The binder covers a mixed surface on its target, a PX domain-containing protein from Euteleostomi. Target loops display aromatic side chains, neighboring helices and strands add leucines, and arginines and serines lie among them. The binder, a 71-residue miniprotein, meets this surface mainly with its first helix, assisted by its strands.

Target sequence: LQEFITVRVQDPRLQNEGSWSSYVDFKIFLHTNSKAFTAKTSCVRRRYSEFVWLKKKLQKNVGLVQVPELPPKSFFSSFNSEDFLEKRRKGLQSFLDRVLNMTVCLSDSQLHLFLQTQLPIGHIQDCVQGLTPYTVTDAILTYASSNRGWAQEEGGGLQDPGSVPPPYESVGR

Starting binder sequence: MSILENVQLIAAIALEDEELKKQVVGVEITELSENIWEIMLIFKSGEKLQYILEFEDNKPKLVKKELIPAQ

Predicted starting complex, target first:
């Protein structure tokens, strides 16, 4: 049996036009035959601050084991935004590659919701705490199926072609 | 990518720092000339942080960084 998990961090993009509310996010593509994952393929967009949140949550759950480092937070080190974003992309790629090789991290539902849904991090926290009308599996399956026609106007968080499932809709599974 | 988009990226990356963002009440981006652009961060204190960027071959170079005291 050749199990694989392929993750690629790609396509840094400036969102929210030209105000100081603008932010950069990255496309995360995941393709896997691993039974640990609910969906075989997912595509989401996440910002650097969401990776910071994820690292913090993983570190809390793994105890004394060190979670891999994120690329640095610093800005203006060279003022070369293309170079900075490429270094960040590579570092985020390395972070996810290493996390996905850690069995204790693969059991963390927050990682799965981060990679396979476009839920805002607050909703991810609610879902894993049992505070939503849907389960982790429901959220991932809804996101995977909703790419075929879901209205994008409902998404209040990070927006992406992968569309966001309704924030409080139960799929009744 | 246009020079304006690049300057906007630089400003957005700078404001990823939440502690810095909490102190900033405004960001002004100004084209001073064809290849010279200004990013001005305006703080709650009234201080301003000025960055002057010069673009050569679509690559920015920081040519001035100055903290301007409150008025």
């Amino acid at each position: 049996l050749q199990e694989f998990i392929t993750v690629r961090v790609q396509d840094p993009r400036l969102q929210n036009e030209g105000s100081w509310s603008s932010y950069v996010d990255f496309k995360i593509f995941l393709h896997t035959n691993s039974k640990a994952f609910t969906a075989k393929t997912s595509c989401v967009r996440r910002r650097y601050s969401e990776f910071v949140w994820l690292k913090k949550k993983l570190q809390k759950n793994v105890g004394l084991v060190q979670v891999p480092e994120l690329p640095p937070k610093s800005f203006f080190s060279s003022f070369n935004s293309e170079d900075f974003l490429e270094k960040r992309r590579k570092g985020l790629q390395s972070f996810l590659d290493r996390v996905l090789n850690m069995t204790v991290c693969l059991s963390d539902s927050q990682l799965h919701l981060f990679l396979q849904t476009q839920l805002p991090i607050g909703h991810i926290q609610d879902c894993v705490q049992g505070l939503t009308p849907y389960t982790v599996t429901d959220a991932i399956l809804t996101y995977a199926s909703s790419n075929r026609g879901w209205a994008q106007e409902e998404g209040g968080g990070l927006q992406d072609p992968g569309s966001v499932p309704p924030p409080y809709e139960s799929v009744g599974r | 990518m246009s020079i304006l988009e690049n300057v906007q990226l630089i400003a957005a990356i700078a404001l990823e720092d939440e502690e810095l963002k909490k102190q900033v009440v405004g960001v002004e981006i100004t084209e001073l000339s064809e290849n010279i652009w200004e990013i001005m961060l305006i703080f709650k204190s009234g201080e301003k942080l000025q960055y002057i960027l010069e673009f050569e071959d679509n690559k920015p170079k920081l040519v001035k960084k100055e903290l301007i005291p409150a008025q």

All structures and binding effects described here are predicted by computation, and none is measured in a laboratory. Each design makes one or two replacements in the incumbent, the best binder so far, which is initially the starting sequence. Replacements always refer to the binder.

Would E16V with Y51Q be a gain or a loss for predicted binding to the target? Binder Glu16, on the first helix, forms a salt bridge with target Arg88, while Tyr51, on the third strand, has no lasting target contact.

Result: A large predicted loss, and the incumbent stays. The binder can no longer be placed reliably on the target. Removing the salt bridge is a plausible cause, although Y51Q may also disturb the fold.

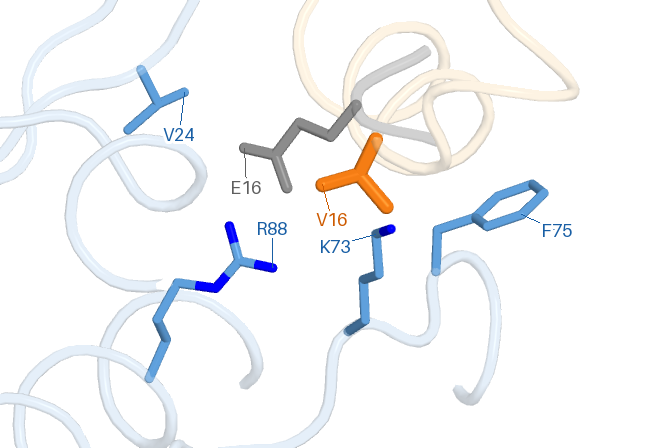
E16V overlaid on the incumbent's pose, with the old side chain gray, the new one orange, and target Val24, Lys73, Phe75 and Arg88 blue. Here and below, any dashes link polar atoms that lie close in one sampled model; the description keeps to bonds found in a majority of the models.

Would the binder be predicted to bind better or worse after N6Q and A14F? Both lie on the first helix, where Asn6 hydrogen bonds to target Ser81 and Ala14 makes no consistent contact.

Result: Neither, binding is predicted to be similar, so the incumbent remains. Phe14 reaches target Phe79, but Gln6 only grazes Ser81, and binder Ile13 loses target Leu85. The added aromatic contact may simply offset these losses.

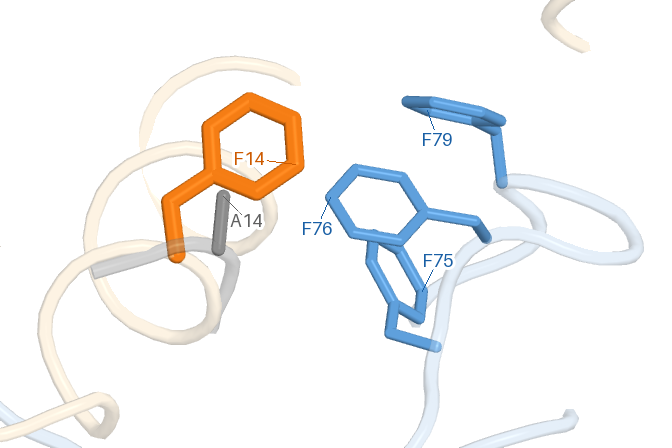
A14F beside target Phe75, Phe76 and Phe79.

Is V27M harmful or helpful to the complex? Val27, on the binder's first strand, rests against target Trp20.

Result: Helpful in the prediction, and this design becomes the incumbent. Met27 meets the same tryptophan. Its longer, flexible side chain may fit the ring more closely, though the unchanged partner leaves the improvement largely unexplained.

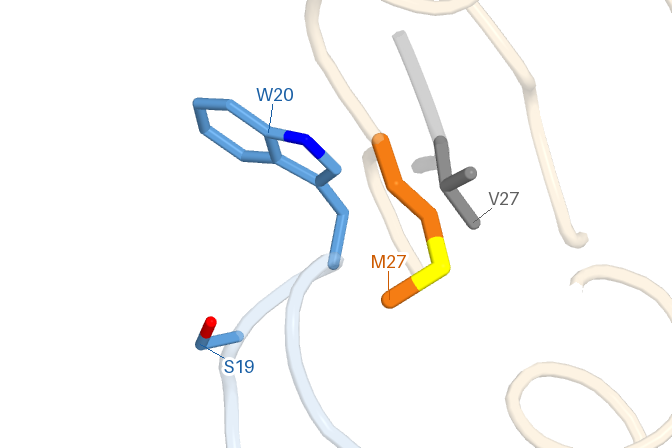
V27M beside target Ser19 and Trp20.

Would L62V be a gain or a loss for modelled binding? Leu62, on the binder's fourth strand, lies against target Phe79.

Result: A predicted loss, so leucine stays. Val62 still touches Phe79, but binder Ala14 loses a contact with target Phe76. The shorter side chain may support this aromatic loop less well.

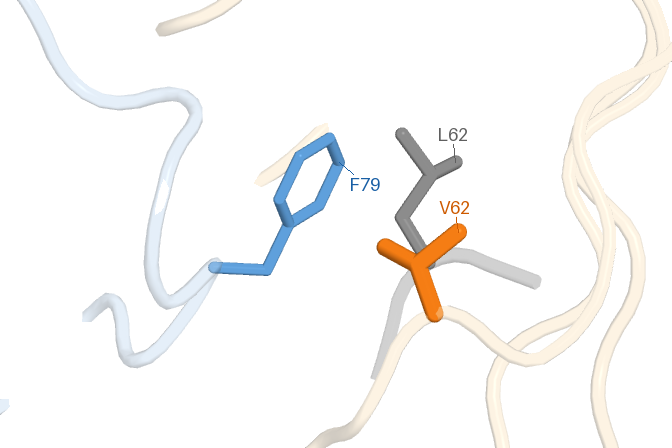
L62V beside target Phe79.

Would the binder be expected to bind better or worse after D17E and P60E? Asp17, on the first helix, just brushes target Lys73, and Pro60, on the fourth strand, sits against target Phe79.

Result: Much better, as modelled, and both replacements enter the incumbent. Glu17 reaches target Ser74. Glu60 keeps the Phe79 contact and hydrogen bonds to target Ser81, including its backbone. Binder Ala12 gains target Tyr23, binder Glu16 gains target Tyr48 and a salt bridge to Arg47, and binder Lys21 no longer sits near that like-charged arginine. The longer side chains seem to seat the whole helix better, but this design cannot divide the credit.

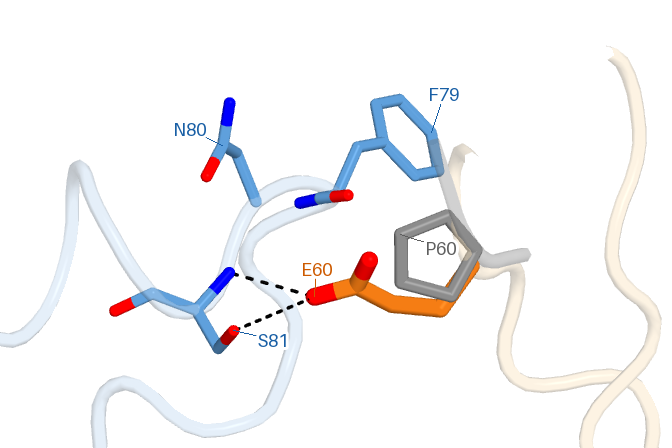
P60E beside target Phe79, Asn80 and Ser81.

Is Q8R with E17D harmful or helpful to the complex? On the binder's helix, Gln8 lightly touches target Leu14 and Gly18, and Glu17 contacts target Ser74.

Result: Very harmful by prediction, and neither is kept. Arg8 contacts target Gly18 and forms a salt bridge with the target's own Glu17, while binder Asp17 only skims Lys73. The pose shifts, binder Glu5 and Lys21 approach like charges, and binder Glu16 loses contacts with target Arg47, Tyr48 and Ser49. A new salt bridge apparently cannot pay for that disruption.

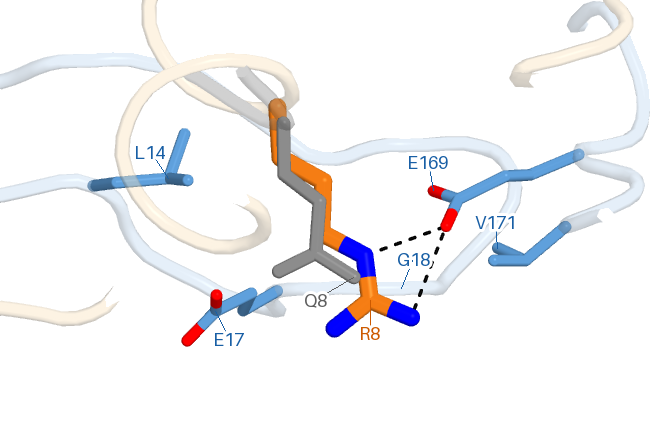
Q8R near target Leu14, Glu17 and Gly18, with the old binder overlaid on the new pose.

Would E17D alone be a gain or a loss for predicted binding? It shortens the binder glutamate that lies against target Ser74 by one carbon.

Result: A large computed loss, so Glu17 stays. Asp17 hardly reaches target Lys73. Binder Glu19 loses its salt bridge to target Arg47, binder Lys21 moves near that arginine, and binder Leu20 leaves target Tyr48 and Ser49. Since the charge is unchanged, reach appears to be what matters. This replacement could account for the previous result without Q8R.

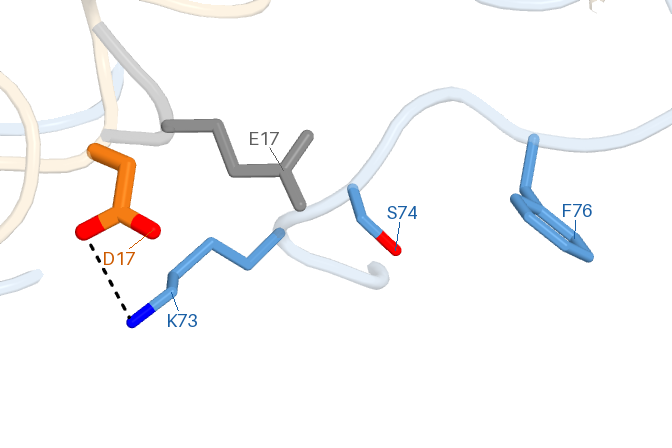
E17D beside target Lys73, Ser74 and Phe76.

Is the binder predicted to bind better or worse after I10P and G26S? Ile10, in the helix, contacts target Phe76, while Gly26, on the first strand, grazes target Trp20.

Result: Much worse, the prediction suggests, and the design is dropped. No dependable bound arrangement emerges. Proline lacks the backbone hydrogen needed within a helix, making it a likely culprit, although Ser26 may contribute.

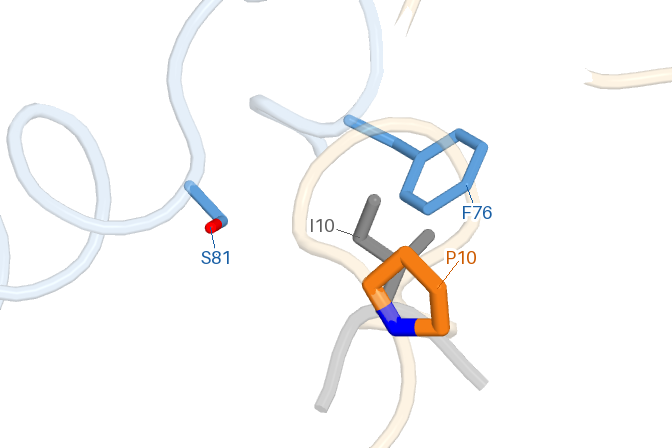
I10P overlaid on the incumbent's pose, near target Phe76 and Ser81.

Is E16D harmful or helpful to the complex? Binder Glu16 now forms salt bridges with target Arg47 and Arg88, lies against Tyr48 and Ser49, and hydrogen bonds to the side chain and backbone of Ser49.

Result: Predicted to be very harmful, so Glu16 remains. Asp16 keeps the Arg47 bridge and the hydrogen bonds, but gives up Arg88 and the close packing. This site seems to need glutamate's length as well as its charge.

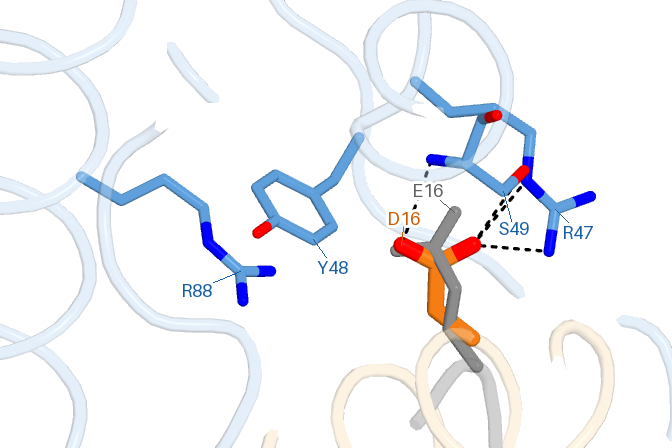
E16D among target Arg47, Tyr48, Ser49 and Arg88.

Would L9W with A14W be a gain or a loss for computed binding? On the helix, Leu9 touches target Leu85 and Ala14 touches target Phe76.

Result: A large modelled loss, leaving the incumbent in place. Trp9 spreads across target Pro12, Arg13, Leu14, Val24 and Leu85, whereas Trp14 finds no stable partner. Target Arg88 switches its salt bridge from binder Glu16 to Glu17, and binder Leu20 loses target Tyr48. The added bulk may unsettle the helix, but this design cannot show which tryptophan is responsible.

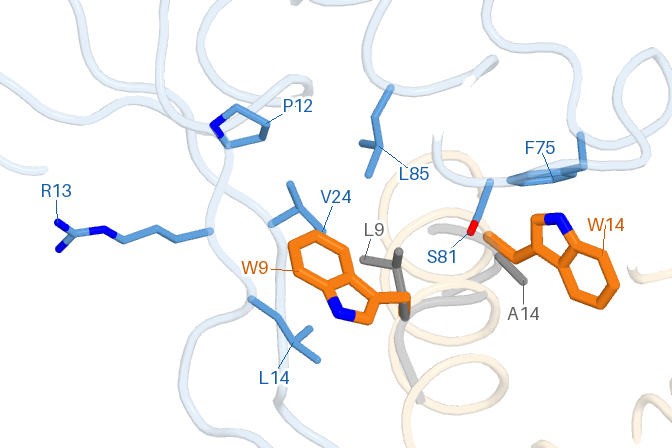
L9W and A14W with target Pro12, Arg13, Leu14, Val24, Phe75 and Leu85.

Would the binder be expected to bind better or worse after M1V and L9E? Met1, in the binder's opening loop, has only a glancing contact with target Glu82, and Leu9 rests on target Leu85.

Result: Much worse is the prediction, and neither is adopted. The binder finds no convincing position. Placing a charge against a hydrophobic patch is the likelier problem, though the replacements are not separated.

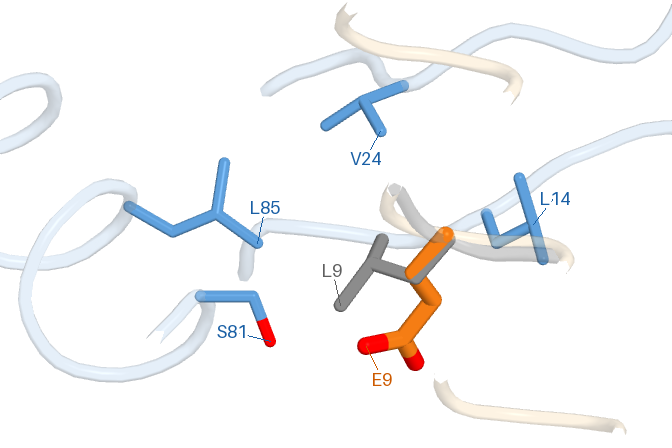
L9E overlaid on the incumbent's pose, near target Leu14, Val24 and Leu85.

Is L9K with E17N harmful or helpful to the complex? The outgoing Leu9 and Glu17 contact target Leu85 and Ser74, respectively.

Result: Very harmful as computed, and the incumbent holds. Again the binder's placement is uncertain. Lysine may suit the hydrophobic patch no better than glutamate, and asparagine lacks both the length and charge of Glu17, so either could be responsible.

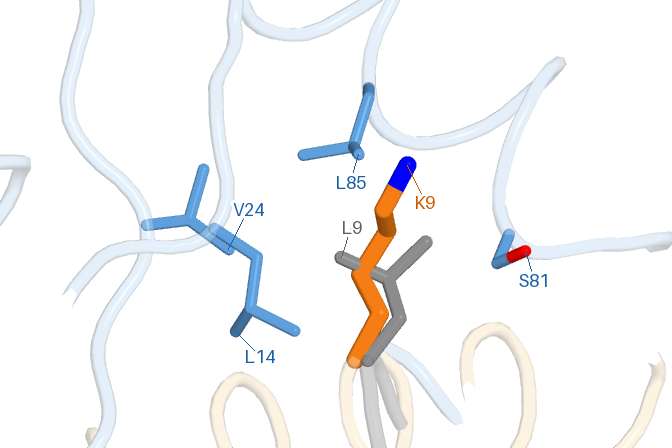
L9K near target Leu14, Val24, Ser81 and Leu85.

Would E16R with L20Q be a gain or a loss for modelled binding? Binder Glu16 engages target Arg47, Tyr48, Ser49 and Arg88. Leu20, one helical turn along, nestles against target Tyr48, Ser49, Val52 and Lys73.

Result: A large predicted loss, with no trustworthy pose, so both are discarded. Arg16 probably faces repulsion from the target arginines, while Gln20 makes a hydrophobic contact polar.

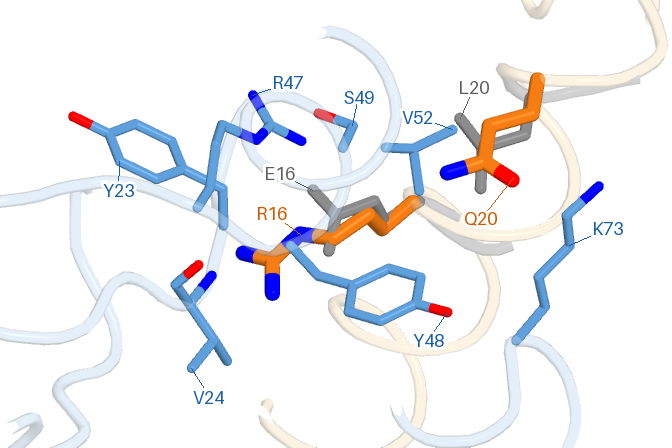
E16R and L20Q overlaid on the incumbent's pose, near target Arg47, Tyr48, Ser49, Val52 and Lys73.

Would the binder be predicted to bind better or worse after A12I and G26M? Ala12, on the helix, sits against target Tyr23, and Gly26 lies at the edge of target Trp20.

Result: Binding is expected to be much worse, and the incumbent is unchanged. No clear docking position emerges. Both replacements enlarge very small residues, so crowding at either site is plausible.

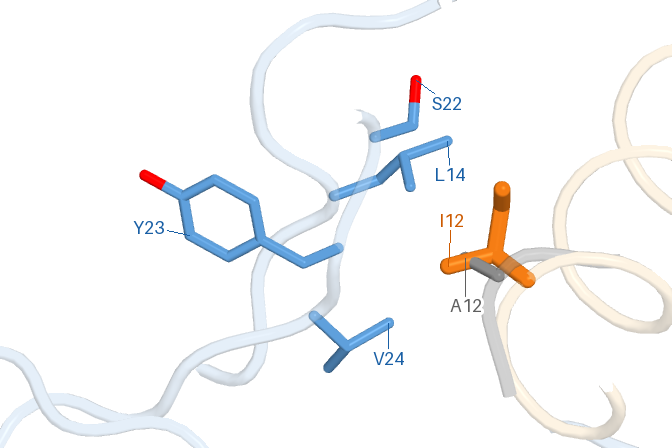
A12I near target Leu14, Ser22, Tyr23 and Val24.

Is E16R with E19D harmful or helpful to the complex? Both helix glutamates form salt bridges with target Arg47, and Glu16 also contacts target Tyr48, Ser49 and Arg88.

Result: Very harmful in the model, and neither is carried forward. The bound position is again unresolved. Charge reversal at position 16 is the natural suspect, consistent with the other losses there, but the effect of E19D alone is unknown.

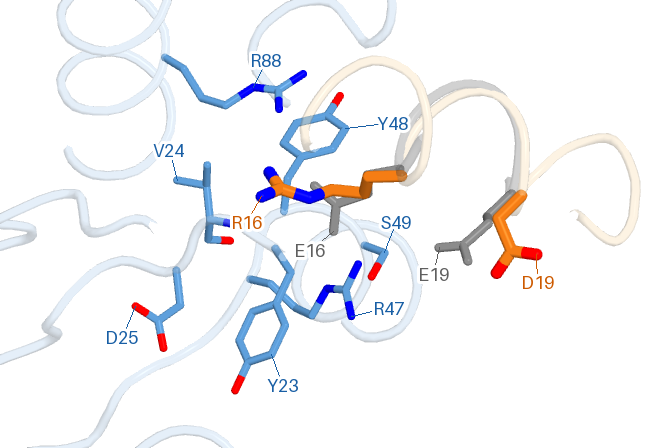
E16R and E19D overlaid on the incumbent's pose, near target Arg47, Tyr48, Ser49 and Arg88.

Would L9W with M27V be a gain or a loss for computed binding? Binder Leu9 contacts target Leu85, and binder Met27 contacts target Trp20.

Result: A predicted gain, and this design becomes the incumbent. Trp9 covers target Pro12, Arg13, Leu14, Val24 and Leu85, Val27 retains Trp20, and binder Leu15 gains target Ser21. Because methionine outperforms valine in the earlier comparison, the broad tryptophan ring probably supplies the benefit, although it is never tested alone. That also casts suspicion on Trp14 in the design with two tryptophan replacements.

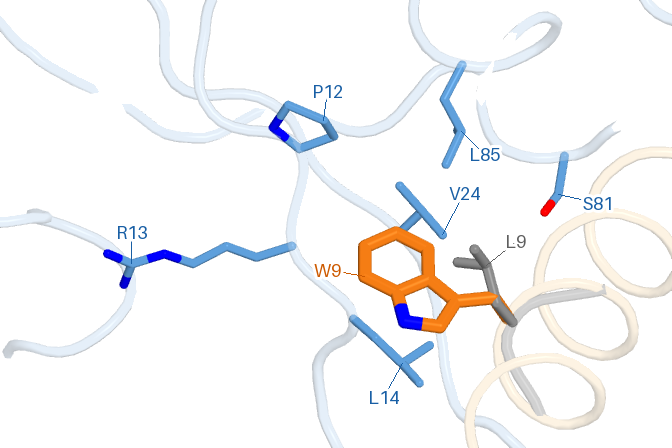
L9W beside target Pro12, Arg13, Leu14, Val24 and Leu85.

Is the binder expected to bind better or worse after G26P? Gly26, on the first strand, makes only faint contact with target Trp20.

Result: Much worse, by prediction, so glycine stays. Pro26 presses against Trp20, but binder Leu15 loses target Trp20 and Ser21, and binder Glu17 loses target Lys73. Proline's ring may crowd the site or restrict a backbone that needs glycine's freedom.

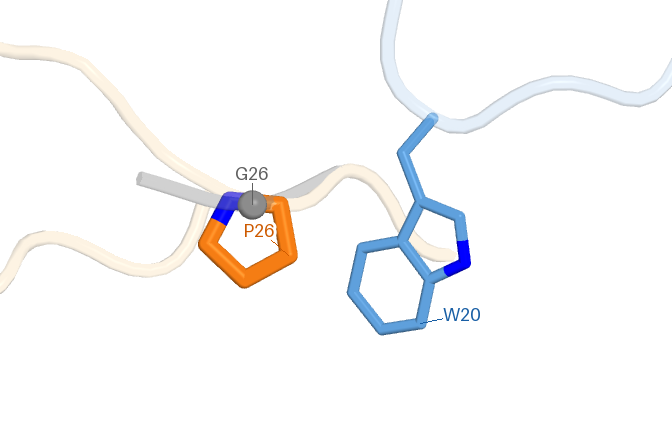
G26P beside target Trp20.

Is L20N harmful or helpful to the complex? Binder Leu20 fits against target Tyr48, Ser49, Val52 and Lys73.

Result: Harmful, as computed, and leucine is retained. Asn20 keeps only a slight touch on Lys73, and binder Glu16 loses its salt bridge to target Arg47 and its hydrogen bonds to Ser49. Leucine's hydrophobic packing probably steadies the adjacent polar network.

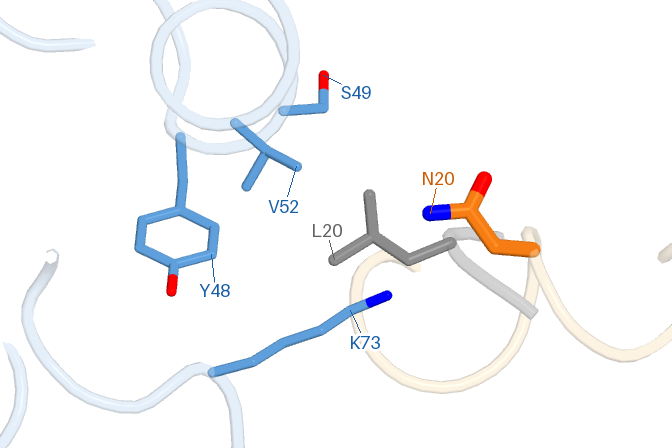
L20N beside target Tyr48, Ser49, Val52 and Lys73.

The best design overall carries L9W, D17E and P60E, with position 27 back at its original valine. It is predicted to bind much better than the starting binder, and its interface is modelled with confidence.

Final binder sequence: MSILENVQWIAAIALEEEELKKQVVGVEITELSENIWEIMLIFKSGEKLQYILEFEDNKEKLVKKELIPAQ

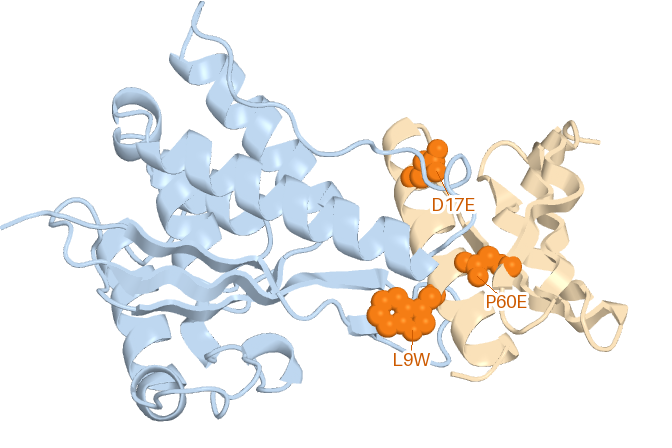
The whole final complex, with the target pale blue, the binder pale orange, and side chains that differ from the start shown as orange spheres.

Against this target, the predictions favor a helix that combines hydrophobic packing with long acidic side chains. Binder Glu16 engages target Arg47, Tyr48 and Ser49, supported by binder Glu19 and the hydrophobic Leu20. Binder Glu17 reaches the target loop from Lys73 to Phe75. At both 16 and 17, aspartate appears too short. Position 9 seems to suit a large aromatic ring spanning target Leu14, Val24 and Leu85, while binder Ile10 and Ile13 meet target Phe75.

Beside the helix, the favored design places a hydrophobic residue at 27 against target Trp20 and leucine, in preference to valine, at 62 against target Phe79. Glutamate at 60 adds hydrogen bonds to target Ser81, though its separate contribution is untested.

The predictions argue against shortening Glu16 or Glu17, making position 20 polar, or putting proline at 26. Paired replacements also warn, less conclusively, against positive charge at 16, either charge at 9, proline at 10, extra bulk at 12 or 26, and tryptophan at 14. The predictions favor added contacts that leave the network around binder Glu16, Glu17 and Leu20 in place.